Researcher: The target is 2-phospho-L-lactate guanylyltransferase from Steroidobacteraceae.

Target sequence: MATQAIVALKHPDRAKSRLSAQLTAQSRRELYFRMAGHVLKTLLRTESIATVAVATASDEVARFASELGAAAIDLYVDLGTRAAYQQAIAIHRPGGALLLINGDLPFLQPEDVELLSRDRDDIVIAPDRHGRGTNALWCRTPGMIEPLFGEDSFKRHCVAARATGITPRIVKTLGLGFDVDDPRDLELIGRSGVARPSLHS

Starting minibinder: MEELDDEESSLFYDFVLWINSQNIKFSDKDEFESVLREFLKQAGYDPDDEELLELFYNEFKEYFFDQYLSNE

Predicted starting complex, target first:
């Protein structure tokens, strides 16, 4: 069964605001598009992914997605990630296996994405590296559970799945677990991106 | 004591990121522990914290082992 992927992307001027002490607005925009582009390209080259769409209220982001070969789902308003996925599902009305995956996963690889579905799975959840949020949610059928992205969403998605009688499969990989949202995440990316350690703090 | 807390989980991913950046693979548990002790020492943690070593090994074995297994 081929999977339909939706990536919710915030307005680029409001993205990564928690990094404002470390990065200029222009640098935050550049990081945003670099990561989003990486995730979209990764999904587009992943065999199990039949379609890739971006849920956004930004014309700029919609054009960016289209230039990469992804579809755009135009949202009326940006009310955060949970609302974006809910609106996108209501507008797009996907018919088949559905992947909701975040756009800030700089280490995502096609092999990570292939782990998110198997013939026997109904619900698959990839938590963030803290075990608190959700970086990817795969459902065999759209609407099996309500998308509950946001604070403590990993536990909420697990509870929601079990309420339907389904034990969700949990997938952890570097690519699925490592998102960039705050200053500590930026520090960890800096350490991994250097061929040798910095000689100064 | 089957699950990492927030701080332990973050440190664990620091370790995974580090071994990935170094292209480190493992052939067995002893090699894993040797590499992990070195990471902990460099990160300023007790390399002989046996409870932490076991927690990290169990997490690694459950989710990451096949990705970093080597026979080379």
């Amino acid at each position: 069964m081929a999977t339909q992927a939706i990536v919710a992307l915030k307005h680029p001027d409001r993205a990564k605001s928690r990094l404002s002490a470390q990065l200029t607005a222009q640098s935050r925009r550049e990081l945003y598009f670099r990561m989003a582009g990486h995730v979209l390209k990764t999904l587009l080259r992943t065999e199990s992914i039949a379609t890739v769409a971006v849920a956004t209220a930004s014309d700029e982001v919609a054009r960016f997605a289209s230039e990469l070969g992804a579809a755009a789902i135009d949202l009326y308003v940006d009310l955060g990630t949970r609302a974006a996925y809910q609106q996108a599902i209501a507008i797009h009305r996907p018919g088949g296996a559905l992947l909701l995956i975040n756009g800030d996963l700089p280490f995502l690889q096609p092999e990570d994405v292939e782990l998110l579905s198997r013939d026997r799975d109904d619900i698959v959840i990839a938590p963030d590296r803290h075990g608190r949020g959700t970086n990817a949610l795969w459902c065999r059928t759209p609407g099996m559970i309500e998308p509950l992205f946001g604070e403590d969403s990993f536990k909420r998605h697990c509870v929601a799945a079990r309420a339907t009688g389904i034990t969700p499969r949990i997938v952890k990989t570097l690519g699925l677990g490592f998102d960039v949202d705050d200053p500590r995440d930026l520090e960890l990316i800096g350490r991994s991106g250097v061929a040798r350690p910095s000689l100064h703090s | 004591m089957e699950e990492l807390d927030d701080e332990e989980s973050s440190l664990f991913y620091d370790f995974v990121l580090w071994i990935n950046s170094q292209n480190i693979k493992f052939s067995d548990k002893d090699e894993f522990e040797s590499v992990l002790r070195e990471f902990l020492k460099q990160a300023g943690y007790d390399p002989d914290d046996e409870e932490l070593l076991e927690l990290f090994y169990n997490e690694f074995k459950e989710y990451f082992f096949d990705q970093y297994l080597s026979n080379e």

All structures and binding effects here are computed predictions, not measurements.

What does E59R do to the binder?

Modeller: It is expected to hurt. Glu59, in the binder's third helix, forms a salt bridge with the target's Lys172. Arginine puts a positive charge opposite another, which probably explains the loss, although the variant cannot be placed reliably. The starting design remains the template, the best so far.

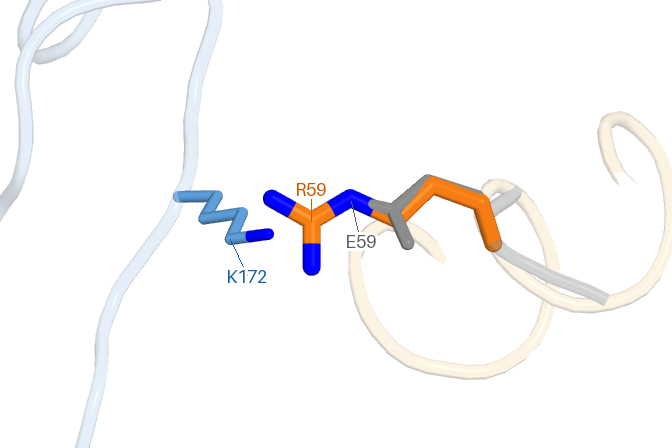
E59R beside the target's Lys172, overlaid on the earlier pose, with the old side chain gray, the new one orange and target residues blue. Here and below, any dashes link polar atoms that lie close in one sampled model; the text goes by what most predictions agree on, which may be fewer bonds.

Researcher: What about Q67N, in the same helix?

Modeller: This mutation is also expected to hurt, so Gln67 stays. It only grazes the target's Lys172 and Thr173, and the shorter asparagine leaves the binding mode uncertain. Such faint contacts hardly explain the result.

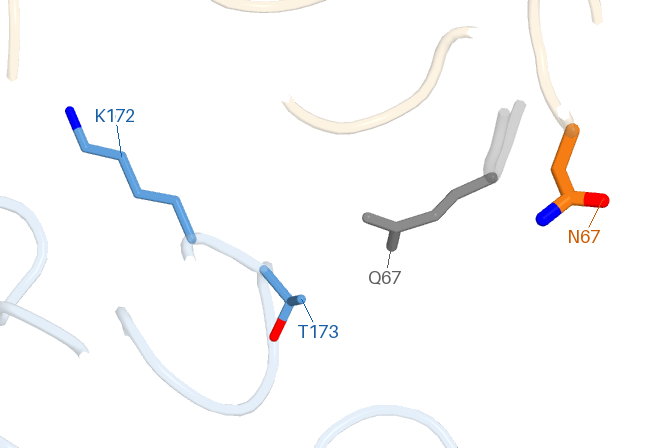
Q67N near the target's Lys172 and Thr173, overlaid on the earlier pose.

Researcher: And E72Q?

Modeller: No real change is expected, and the template stands. Glu72 ends the binder and has no lasting contact with the target, so its charge may matter little. The variant's placement is doubtful, however.

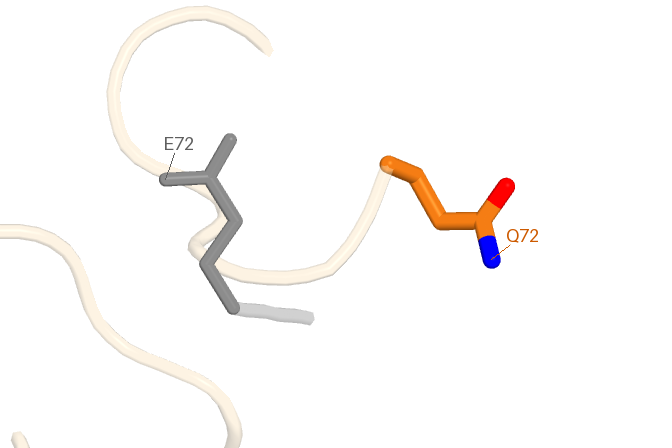
E72Q overlaid on the earlier pose, with no target residue near enough to draw.

Researcher: How does F64Y fare?

Modeller: Tyrosine is expected to hurt. Phe64, in the third helix, rests against the target's Lys172 and Thr173, whereas the variant finds no dependable fit. The added hydroxyl may crowd the site or be buried without a partner. Phe64 stays.

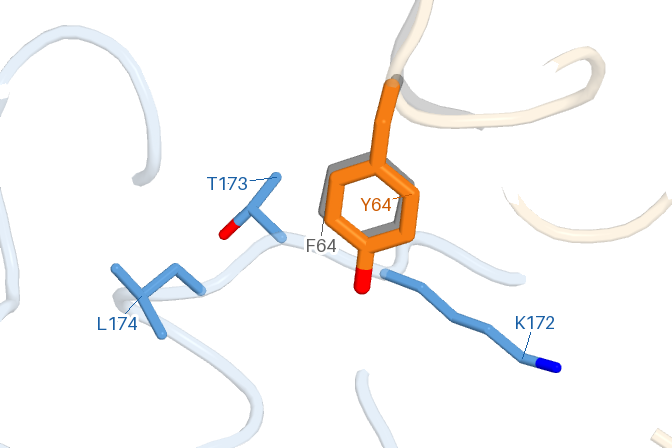
F64Y with the target's Lys172, Thr173 and Leu174.

Researcher: What happens with V16I, in the first helix?

Modeller: It is expected to help, and it enters the template. Both valine and isoleucine lie against the target's Leu174, but the extra carbon plausibly fills this hydrophobic contact better. Elsewhere, the binder's Ser9 now meets the target's His130, its Asp14 forms a salt bridge with Arg184, and its Tyr63 reaches Ile170.

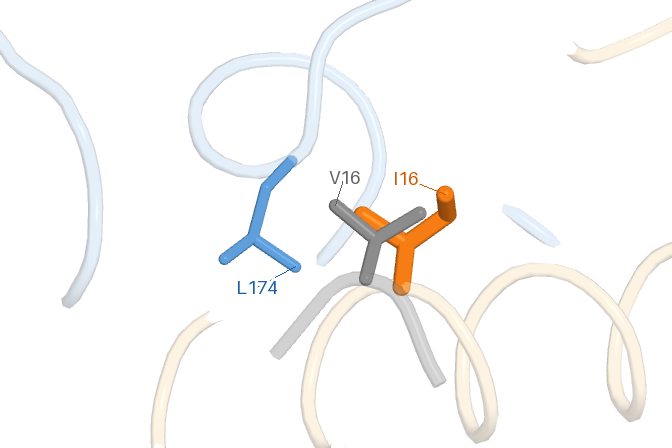
V16I beside the target's Leu174.

Researcher: And D6S?

Modeller: Serine is expected to help, so it is carried forward. Asp6, early in the first helix, leans on the target's Arg132 and forms a salt bridge with it. Ser6 instead hydrogen-bonds to the backbone of the target's His130, and the binder's Ser10 also gains a hydrogen bond to that histidine. A small polar side chain may let the helix settle against this loop, outweighing the lost charge pair.

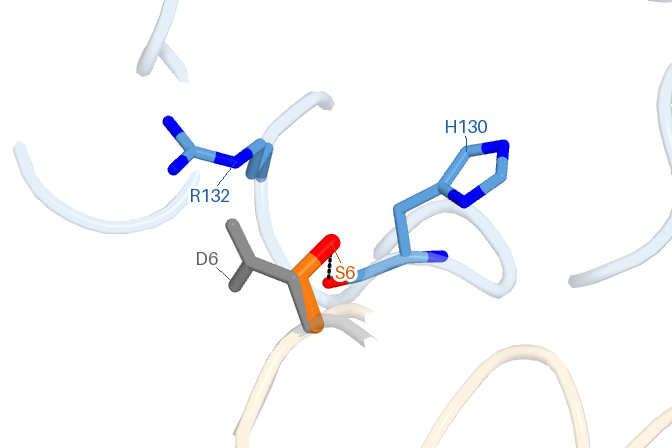
D6S with the target's His130 and Arg132.

Researcher: What does Y63Q do?

Modeller: It is expected to hurt badly, and Tyr63 is retained. Its ring, on the third helix, covers the target's Ile170 and Lys172. With glutamine, the binder has no convincing placement. A flexible amide probably cannot replace a broad aromatic surface against isoleucine and the hydrocarbon stem of lysine.

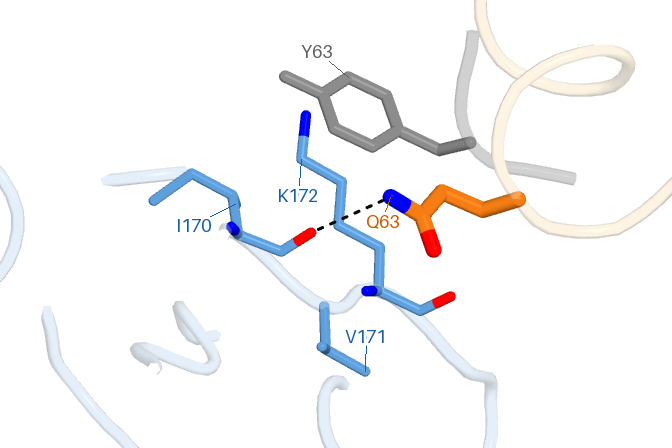
Y63Q with the target's Ile170, Val171 and Lys172.

Researcher: How about D14E+S21L, both in the first helix?

Modeller: Together they are expected to help, and both join the template. Asp14 pairs with the target's Arg184. The longer glutamate keeps that salt bridge, adds one to Arg191 and lies against Leu188. Position 21 makes no persistent contact as either serine or leucine at this stage. The binder's Ser6 also nestles against the target's His130 and its Tyr13 against Leu174, while Ser10 loses its hydrogen bond to His130. Glutamate's reach is a plausible cause, but neither mutation is tested alone.

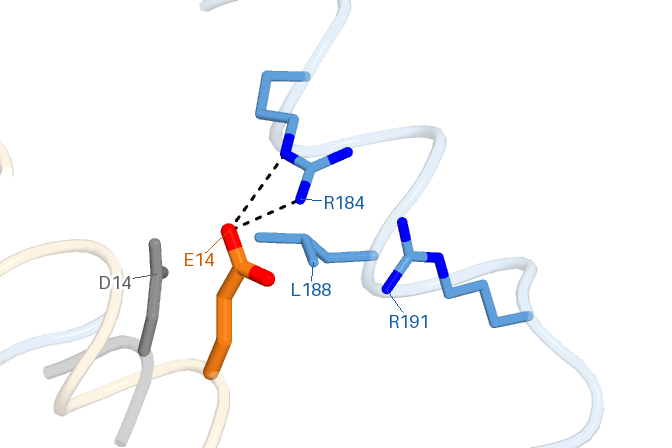
D14E with the target's Arg184, Leu188 and Arg191.

Researcher: What about D28N?

Modeller: The expected effect is neutral, so Asp28 stays. It sits in a binder loop, where neither the acid nor the amide engages the target.

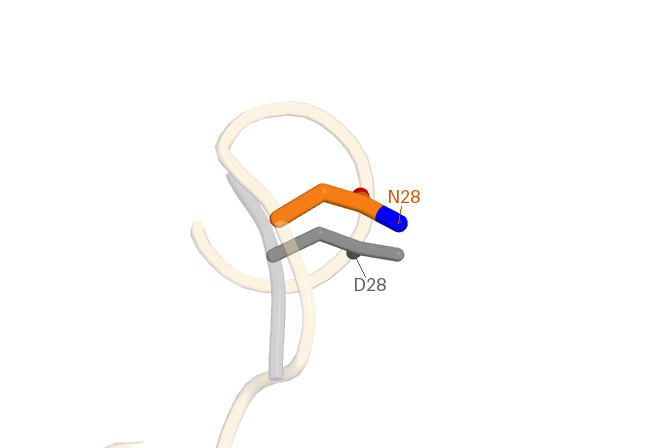
D28N, with no target residue close enough to show.

Researcher: And E14A?

Modeller: Alanine is expected to hurt a great deal. The salt bridges from Glu14 to the target's Arg184 and Arg191 disappear, and the remaining methyl group only brushes Leu188 and Ser192. This suggests the site needs negative charge, reach or both. The template keeps Glu14.

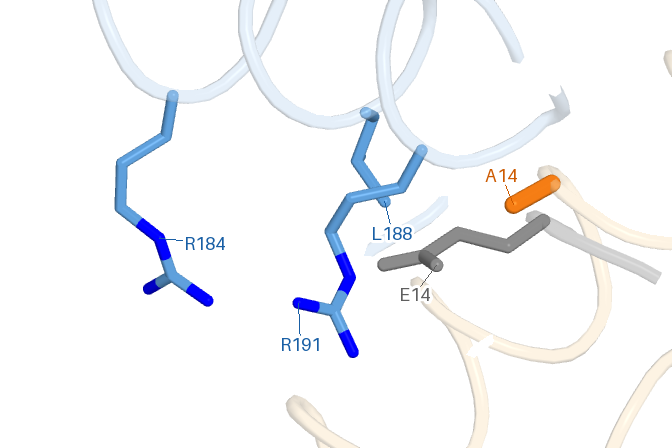
E14A with the target's Arg184, Leu188 and Arg191.

Researcher: What does N58E change?

Modeller: It is expected to make little difference and is not adopted. Although next to the binder's Glu59 in the third helix, position 58 holds no contact with the target as either residue, so the added charge appears to have no partner there.

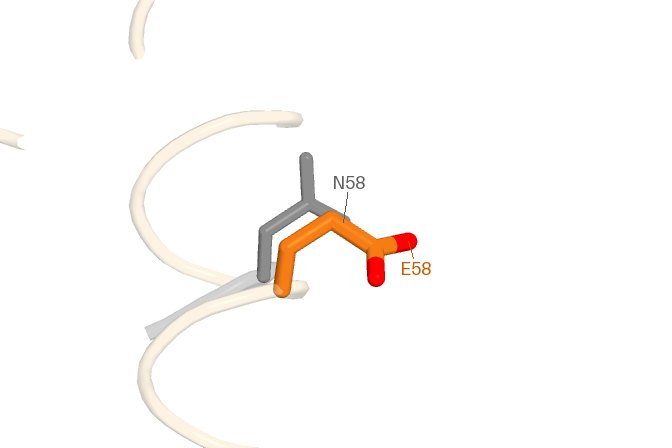
N58E, with no target residue within drawing range.

Researcher: How does W18F+E31R+E59Q+F64I fare?

Modeller: The set is expected to hurt severely, leaving the template as it is. Trp18 and Glu31, in the binder's first and second helices, have no regular contact with the target. Glutamine at 59 removes the charge that pairs with the target's Lys172, and isoleucine at 64 removes the ring against Lys172 and Thr173. Those losses are likely suspects, but the variant's placement is unreliable and no single mutation can be blamed.

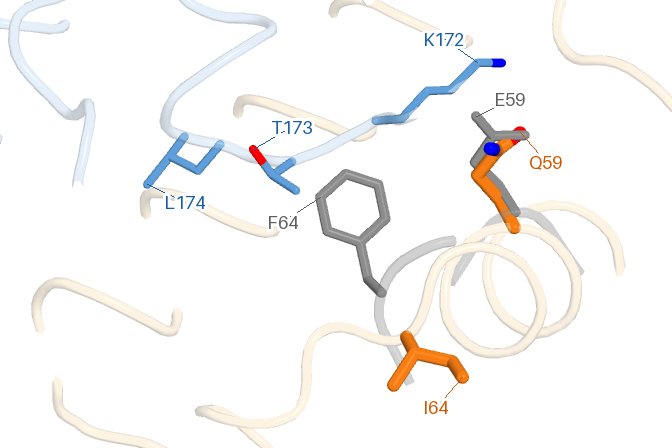
F64I and E59Q with the target's Lys172, Thr173 and Leu174.

Researcher: And E2R+E31H+K41I+L69Y?

Modeller: This combination is expected to help and becomes the template. Positions 2 and 69 lie in the binder's terminal loops, and 31 and 41 in its second helix. None contacts the target consistently, before or after, so contacts do not explain the gain. A change in overall charge or in the binder's own packing is possible, but the credit cannot be divided.

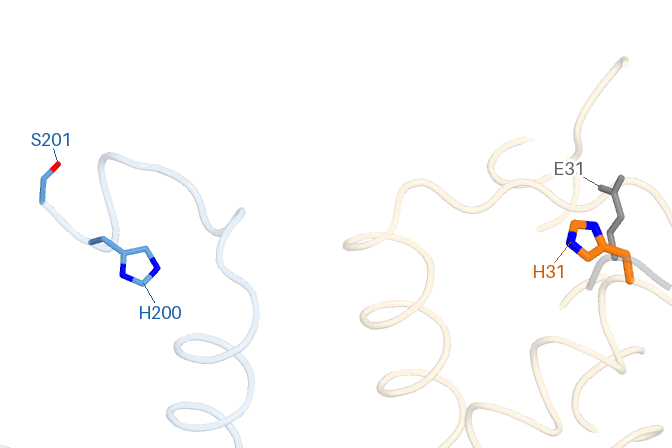
E31H with the target's His200 and Ser201.

Researcher: What about Y13L+E59R+F64H+Y68F?

Modeller: These are expected to hurt heavily, and none is kept. In the template, Tyr13 spreads over the target's Arg129, Leu174 and Gly177, Glu59 pairs with Lys172, Phe64 rests on Lys172 and Thr173, and Tyr68 skims Leu174. The variant has no trustworthy binding mode. E59R is already unfavorable alone in the starting design, and the smaller leucine and more polar histidine may weaken packing, but their shares are unknown.

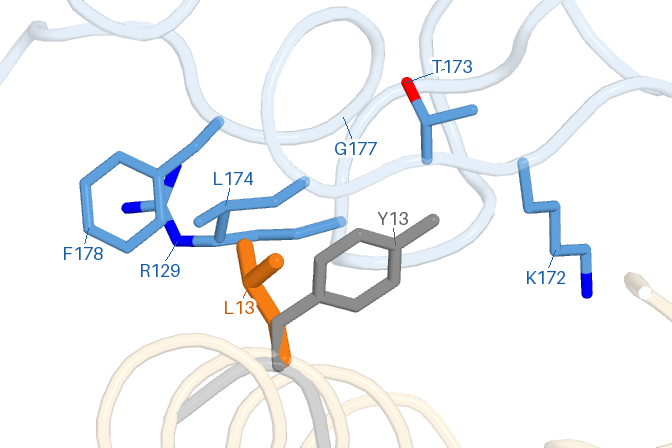
Y13L overlaid on the earlier pose, with the target's Arg129, Lys172, Thr173, Leu174, Gly177 and Phe178.

Researcher: What does D5T do?

Modeller: Binding is expected to stay much the same, so Asp5 remains. It lies in the loop before the binder's first helix, and neither side chain makes a sustained contact with the target.

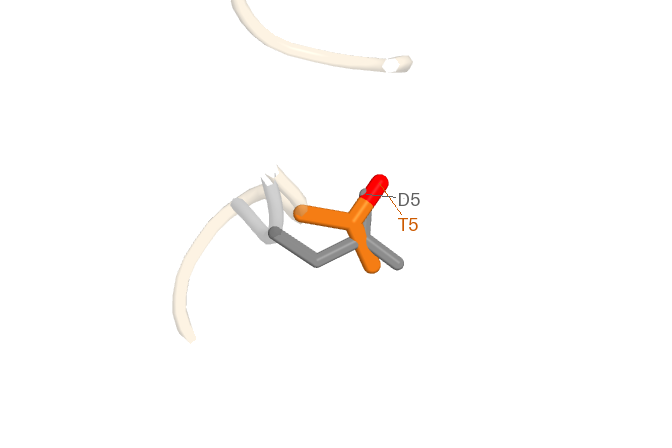
D5T, with no target residue near enough to appear.

Researcher: Which design is best overall?

Modeller: The template carrying E2R+D6S+D14E+V16I+S21L+E31H+K41I+L69Y. It is predicted to bind far better than the starting design, with a confidently modelled interface.

Final sequence: MRELDSEESSLFYEFILWINLQNIKFSDKDHFESVLREFLIQAGYDPDDEELLELFYNEFKEYFFDQYYSNE

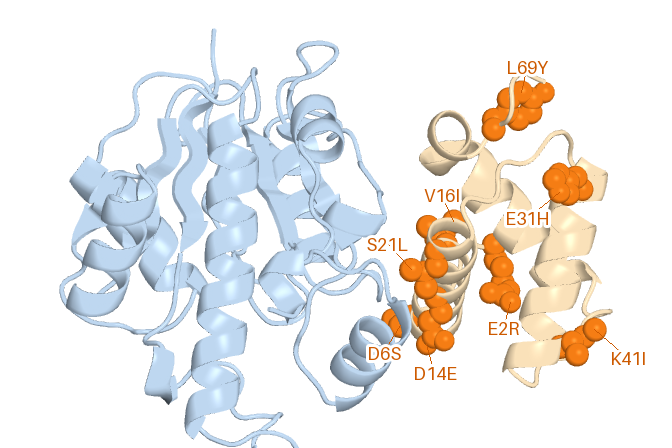
The final complex, with the target pale blue, the binder pale orange and side chains that differ from the start as orange spheres.

Researcher: What does this target want from a binder?

Modeller: The predictions favor a first helix with small polar residues at one end and hydrophobic ones farther along. In the final model, the binder's Ser6 hydrogen-bonds to the target's His130 backbone and Arg132, while Ser9 and Ser10 bond to the backbone of Arg129. Its Tyr13, Ile16, Leu17 and Asn20 surround the target's Leu174, with Leu17 also reaching Phe107 and Phe178, and Leu21 now meeting Ser192. Isoleucine is preferred to valine at 16, but several of these neighbors are never varied alone.

Binder position 14 favors a long acidic side chain, which pairs with the target's Arg184 and lies against Leu188. The bridge to Arg191 does not persist in the final model.

On the third helix, the predictions favor Glu59, Tyr63 and Phe64, an acid and two aromatic rings gathered around the target's Lys172, with Gln67 retained beside them. They disfavor a positive charge at 59, glutamine at 63, tyrosine at 64, asparagine at 67 and alanine at 14.